Nanobody mutations against a Bacillales cytochrome c oxidase assembly protein

The target, cytochrome c oxidase assembly protein from Bacillales: MKLRAALFLCAVTLMLSACNHTIETNMSEMMPDFKFVTQDDEPLGLEDLKGDWWIAYFSYTNCETICPRTTANMVSIQEELKEEGLTPQIISFGIDPERDTQDVLKNYAMDYGADLSTMSFLTGYDFETVRDLSMNTFHSILEKGALDQRAHSYFFYLVSPKGEVVKKYDGITKSQNELLVEDVKTVSGK

The starting nanobody, numbered sequentially rather than by an antibody scheme: EVQLVESGGGLVQPGGSLRLSCAASGFTVGNFWMYWVRQAPGKGLEWVSEIFGDKGNTKYPDSVKGRFTISRDNAKNTLYLQMNSLRPEDTAVYYCAKFNGFSGPDAFDYRGQGTLVTVSS

Predicted complex (target, then binder):
Amino acid sequence: MKLRAALFLCAVTLMLSACNHTIETNMSEMMPDFKFVTQDDEPLGLEDLKGDWWIAYFSYTNCETICPRTTANMVSIQEELKEEGLTPQIISFGIDPERDTQDVLKNYAMDYGADLSTMSFLTGYDFETVRDLSMNTFHSILEKGALDQRAHSYFFYLVSPKGEVVKKYDGITKSQNELLVEDVKTVSGK
Amino acid sequence: EVQLVESGGGLVQPGGSLRLSCAASGFTVGNFWMYWVRQAPGKGLEWVSEIFGDKGNTKYPDSVKGRFTISRDNAKNTLYLQMNSLRPEDTAVYYCAKFNGFSGPDAFDYRGQGTLVTVSS
Repeated sequence: MKLRAALFLCAVTLMLSACNHTIETNMSEMMPDFKFVTQDDEPLGLEDLKGDWWIAYFSYTNCETICPRTTANMVSIQEELKEEGLTPQIISFGIDPERDTQDVLKNYAMDYGADLSTMSFLTGYDFETVRDLSMNTFHSILEKGALDQRAHSYFFYLVSPKGEVVKKYDGITKSQNELLVEDVKTVSGK
Repeated sequence: EVQLVESGGGLVQPGGSLRLSCAASGFTVGNFWMYWVRQAPGKGLEWVSEIFGDKGNTKYPDSVKGRFTISRDNAKNTLYLQMNSLRPEDTAVYYCAKFNGFSGPDAFDYRGQGTLVTVSS
């Protein structure tokens, strides 16, 4: 093995190292080109989110069981990322748009201490719209349940700058919340 | 089910005005992103106004900005399009549409039968 073979091997290694901002993925689904309304009555769509990594999950204000934990966990993730100098957009797709108006969502977000400069709670569509999104893009069941409850995903989702959902994380498991933070640091170059 | 019924179209001279109405049933217009779209002869659908959000935020393409005004009356569950300073190129079938939340070929599939506006001397 001579100097030329060593230089070639170093060049191949450098190309592999240039791809080290990658993470393990468990999903591959393109986001549809959506346009919805935020808690501040502002439009927000996929075109506003493309170009950066962002995080998605589902919530609604009348959720009696899982959403208090997932929303509190997401706010904690937002705070931890901010301490690392990272402010990815965080999007809650509201699953009870008939009851969760913009002002209702804004009060809900403020009660959890969310930083609404980089976290948005979406409404302005019907239940079937968000059900189609959940089932077709996020591969998650979304159904109306008894007593106005929703059977829905408790996962957090990482979305790439191209609008591809690449990974889901159990939103109530501490180690999975930590993995989401680490993966955001990795894809962002820490 | 979801129904939208447009009315108020007709023949009008250049420079004239018309007000279109869209009676909605099966949903509350104030809760949804709503559009007026038009289809000129031999052409595809073109949006001409939108209204969204609790405060009734509106947007218009440059081709109609300043001439067309979308509004809604939530008590009557009705959407309106006031069209002023009409031009021959505004001749089209006008539809009101409930936006499904996604851009694409089916974005405006929830629309009525339309109302014909003809702008001609």

Every structure and outcome here is a computational prediction, and none is measured.

1. Problem: Is E50S, in the binder's CDR2, predicted to bind more strongly or more weakly than the starting design? Solution: Far more weakly. E50 forms a salt bridge with target K35, and with a short, neutral serine there the binder cannot be placed reliably. The charge pair appears to be an anchor. The starting design remains the current lead.

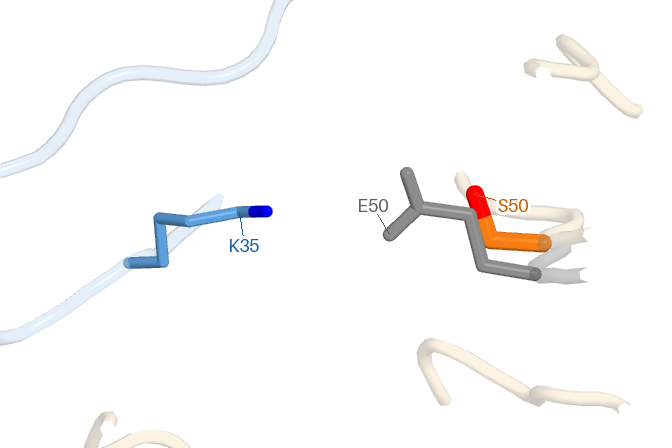
E50S beside target K35, with the old side chain gray, the new one orange and target residues blue. Dashes in these pictures mark polar contacts in a single prediction; the text counts only contacts that most of the models share.

2. Problem: If D54L+F102K+S103M were built, would it beat the current lead? Solution: Probably not; it is predicted to fall far short. In the lead, binder D54 and S103 make backbone hydrogen bonds to target D41 and D33 respectively, while F102 rests against target P32, F34, F36, T129 and L133. The mutant finds no convincing fit. Lysine in that largely hydrophobic patch is a plausible culprit, though not an isolated one.

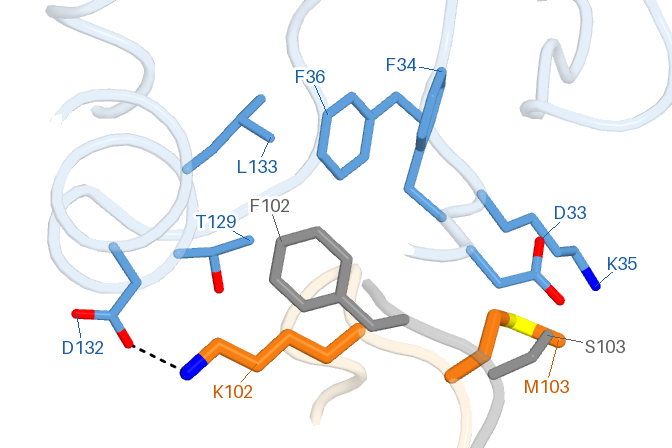
F102K and S103M near target D33, F34, F36 and L133.

3. Problem: Is it correct that F32Y+G53R+G101W outperforms the current lead? Solution: No, its predicted binding is far poorer, and its position on the target is uncertain. Binder G101 in CDR3 normally bonds backbone to backbone with target K35. Large side chains replacing two glycines may obstruct such a close approach, but the three effects cannot be separated.

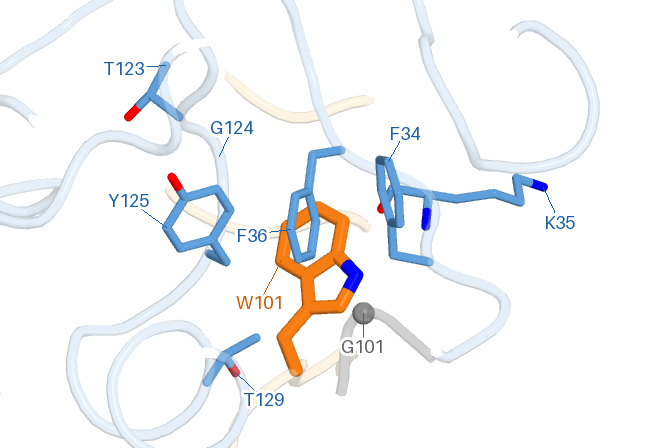
G101W, laid onto the earlier design's pose, near target F34, K35, F36 and Y125.

4. Problem: Which word suits the modelled binding of G53E+D54R+K55F, stronger or weaker? Solution: Weaker, by a wide margin. Binder E53 brings a negative charge against target D41, while R54 and F55 make no lasting contact. The hydrogen bonds from binder positions 54 and 55 to D41 disappear, as does one from N57. New contacts with target V37 and D33 apparently cannot compensate.

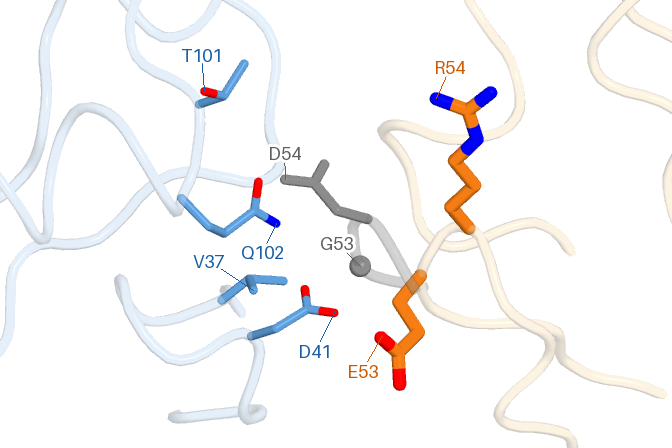
D54R and G53E near target V37, D41 and Q102.

5. Problem: Would D54K+G101D, once made, bind better than the current lead? Solution: It is expected to do far worse, and no dependable complex emerges. Aspartate may disturb the backbone pairing of binder G101 with target K35, although this mutant alone cannot assign the blame.

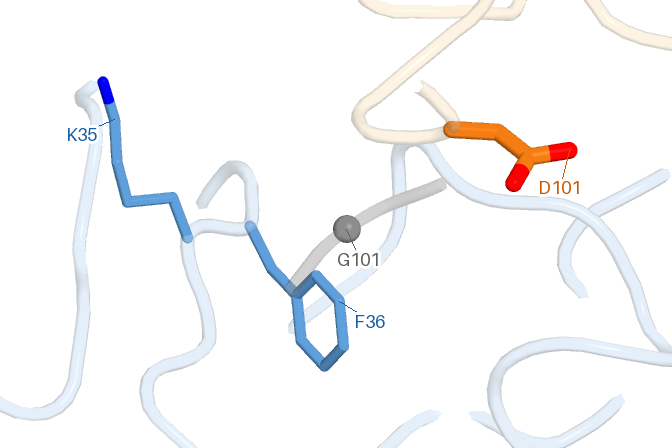
G101D, laid onto the earlier design's pose, beside target K35 and F36.

6. Problem: Can we say that W33L outperforms the current lead? Solution: No, it is predicted to underperform badly. W33, in the binder's CDR1, spreads across target K35, F36, V37 and P43. With leucine the binding arrangement becomes unclear, suggesting that this surface needs a broad, flat side chain.

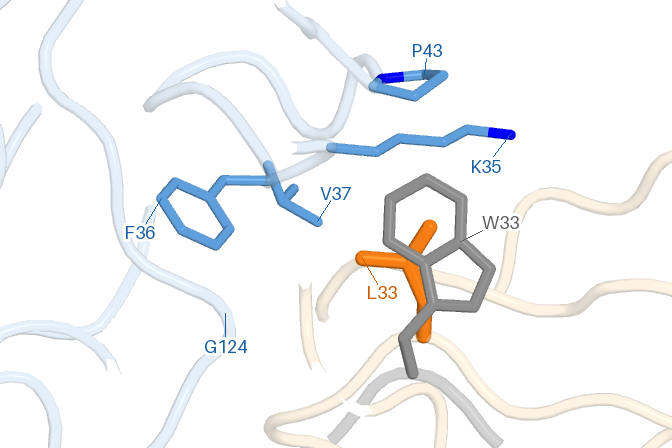
W33L against target K35, F36, V37 and P43.

7. Problem: Stronger or weaker: what is the prediction for F32Y+S103V? Solution: Stronger. Binder Y32 still lies against target Y125 and D126. Binder V103 keeps the backbone bond to target D33 and adds packing against K35, although binder F102 loses touch with target F36. Valine's preference for an extended backbone may help, but neither mutation is tested alone. This mutant becomes the current lead.

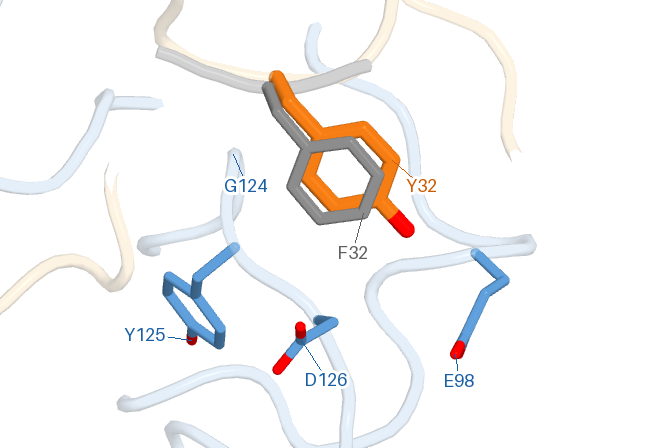
F32Y beside target Y125 and D126.

8. Problem: Suppose F102L were built; would it beat the current lead? Solution: Probably not; its computed binding is weaker. Binder F102 reaches target P32, F34, T129 and L133, whereas leucine keeps only T129. Hydrophobicity alone seems insufficient without the ring's reach.

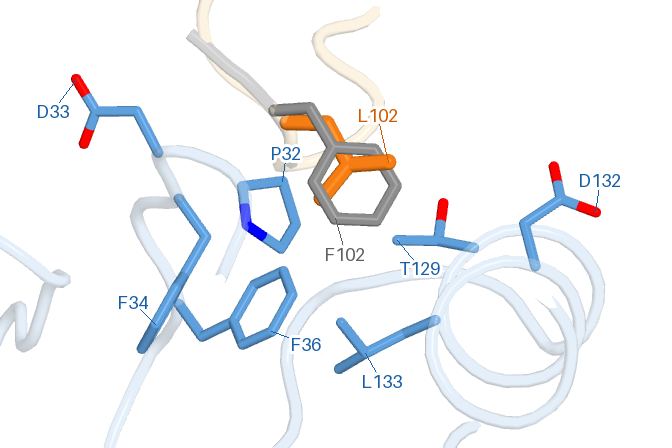
F102L among target P32, F34, T129 and L133.

9. Problem: Is it true that G53P outperforms the current lead? Solution: No, it is predicted to underperform. Where glycine only grazes the target, proline packs against target V37 and makes a backbone bond to Q102, and binder K55 gains salt bridges to target D41 and D103. However, binder Y35 and E50 release target K35, and binder D54 loses its bond to D41. Those losses probably outweigh the gains.

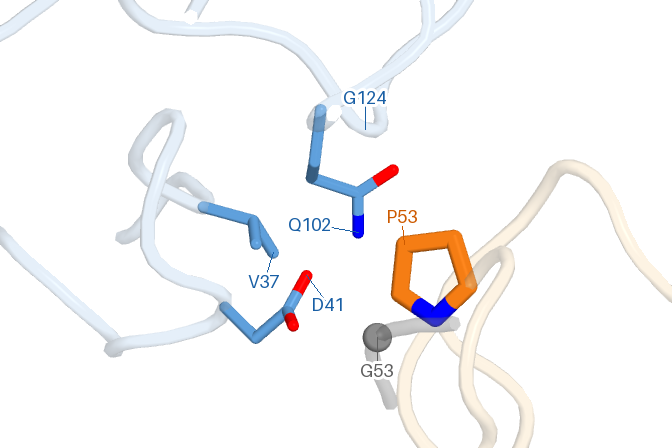
G53P near target V37, D41 and Q102.

10. Problem: Is the expected binding of K55S stronger or weaker? Solution: Neither; it is about equal. Binder position 55 keeps its backbone bond to target D41, and serine trades lysine's packing for another hydrogen bond to that residue. The backbone seems to matter most here. The current lead keeps K55.

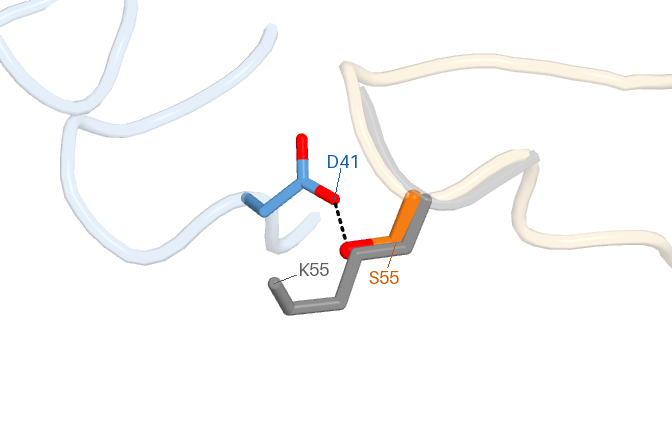
K55S beside target D41.

11. Problem: Would Y32F+F102L, if made, overtake the current lead? Solution: Probably not; it is predicted to fall short. Binder F32 covers target Y125 and D126 as tyrosine does, but L102 again holds only target T129. The result resembles F102L alone, so the tyrosine hydroxyl seems to matter little.

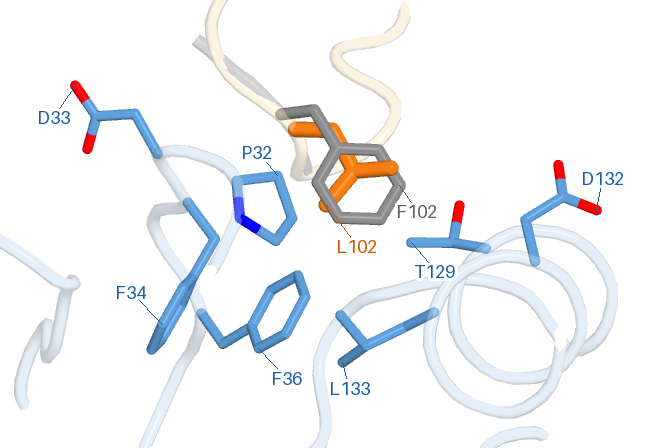
F102L near target P32, F34, T129 and L133.

12. Problem: Is it correct that W33L+D54S improves on the current lead? Solution: No, its modelled binding is far weaker. Binder L33 keeps target K35 and V37 but loses F36 and P43. Binder S54 adds a hydrogen bond to target D41, while K55 and N57 each lose one. Given its effect alone, W33L could account for the decline.

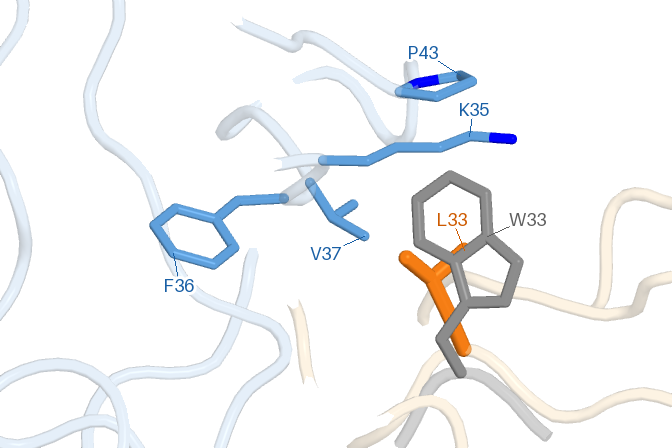
W33L beside target K35, F36, V37 and P43.

13. Problem: Does F102N make predicted binding stronger or weaker? Solution: Much weaker, with no settled placement on the target. Small, polar asparagine is presumably a poor partner for target P32, F34 and L133, which the binder's ring otherwise covers.

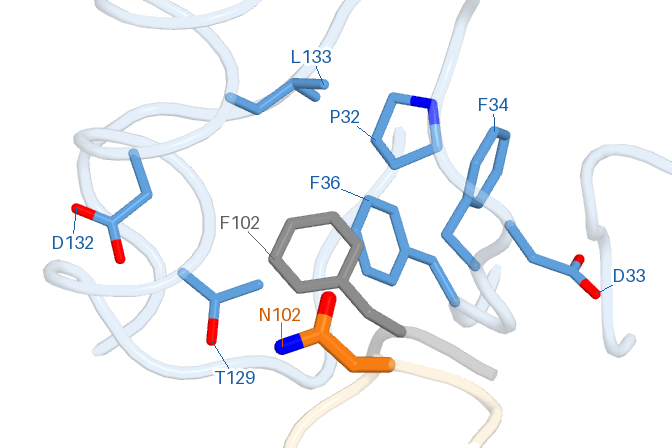
F102N among target P32, F34, T129 and L133.

14. Problem: If Y32N+F102L were built, would it surpass the current lead? Solution: It is expected to fall far behind. Binder L102 again touches only target T129, and N32 leaves target Y125 and merely brushes D126. The drop exceeds that of F102L alone, which points to a need for a ring at binder position 32.

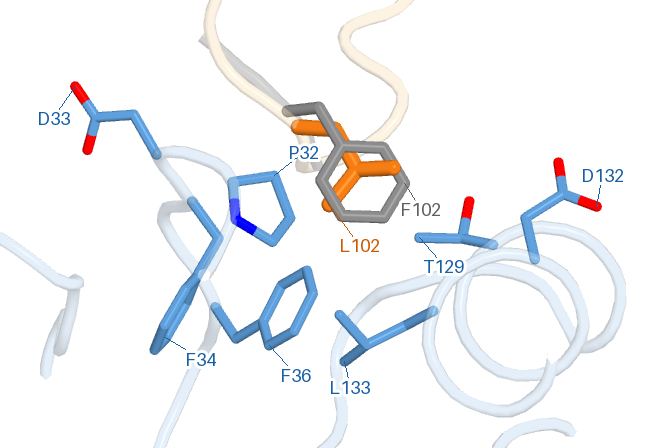
F102L with target P32, F34, T129 and L133.

15. Problem: Is it fair to say that D54K outperforms the current lead? Solution: Yes, it is predicted to bind better. Binder D54 sits near the like charge of target D41. Lysine keeps the backbone bond to D41, gives up packing against target Q102 and forms a salt bridge with target D103, apparently turning repulsion into attraction. This also implicates G101D in mutant 5. The current lead now carries F32Y+D54K+S103V.

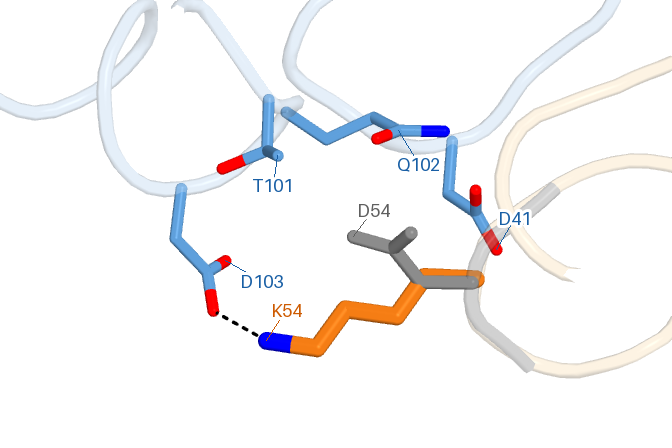
D54K near target D41, Q102 and D103.

16. Problem: Which describes the computed binding of N31R+Y32F+W33F, stronger or weaker? Solution: Stronger. Binder N31 only skims target G124, whereas arginine hydrogen-bonds to the backbones of target P97 and Y125 and lies against E98. Both phenylalanines preserve their predecessors' contacts, though binder V103 loses target K35. Arginine's reach is the likeliest benefit, but it is not tested alone. All three mutations enter the current lead.

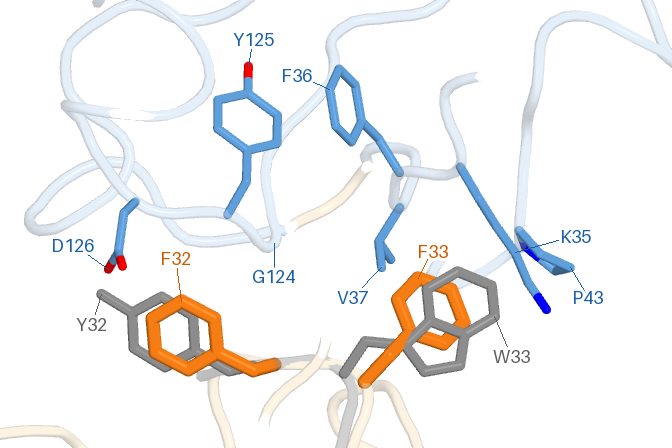
W33F and Y32F near target K35, V37, P43, Y125 and D126.

17. Problem: Would F52D, once built, beat the current lead? Solution: Probably not; it is predicted to be far worse. Binder F52 leans on target P43, and the mutant has no trustworthy docked position. Aspartate removes a ring suited to proline and may be repelled by nearby target D41 and E42.

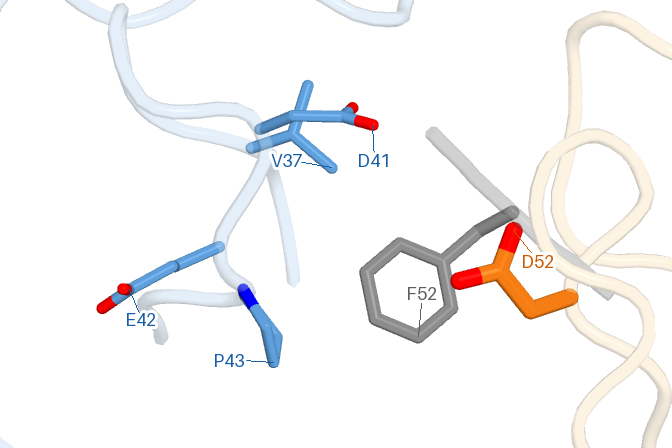
F52D near target V37, D41, E42 and P43.

18. Problem: Is it correct that R31S+K54D+F99R outperforms the current lead? Solution: No, its predicted binding is far weaker. Binder S31 loses arginine's hydrogen bonds, and D54 faces the like charges of target D41 and D103. Binder R99 replaces packing against target K35 with a nearby positive charge, and binder Y35 loses its bond to that lysine. All three mutations plausibly contribute.

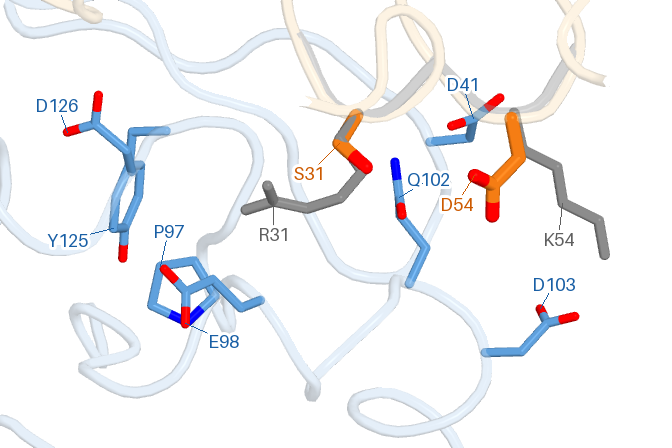
K54D and R31S near target D41, P97, D103 and Y125.

The best design overall is mutant 16, which carries N31R+W33F+D54K+S103V relative to the start and is predicted to bind far better than it: EVQLVESGGGLVQPGGSLRLSCAASGFTVGRFFMYWVRQAPGKGLEWVSEIFGKKGNTKYPDSVKGRFTISRDNAKNTLYLQMNSLRPEDTAVYYCAKFNGFVGPDAFDYRGQGTLVTVSS

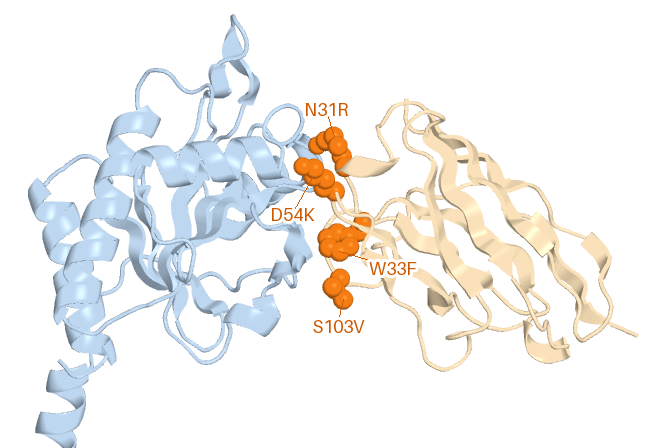
The final complex, with the target pale blue, the binder pale orange and side chains that differ from the start as orange spheres.

What does this target want from a binder? The predictions favor aromatic rings at binder positions 32, 33, 52 and 102. Phenylalanine or tyrosine at 32 covers target Y125 and D126, and tryptophan or phenylalanine at 33 spans target K35, F36, V37 and P43. Binder F52 also meets target P43, while binder F102 fills the patch around target P32, F34 and T129.

They also favor complementary charges, pairing binder E50, K54 and K98 with target K35, D103 and D126 respectively. Binder Y35, F99 and G101 complete the hold on target K35. Arginine at binder position 31 and valine at 103 look useful, though each arrives alongside other mutations, and position 55 accepts lysine or serine.

The predictions disfavor trading the binder's rings for leucine or polar residues, removing E50, and placing acids near target D41 or a positive charge near target K35. Binder G53 and G101 are best kept, since every mutant that replaces either fares worse, although only G53P is tested alone.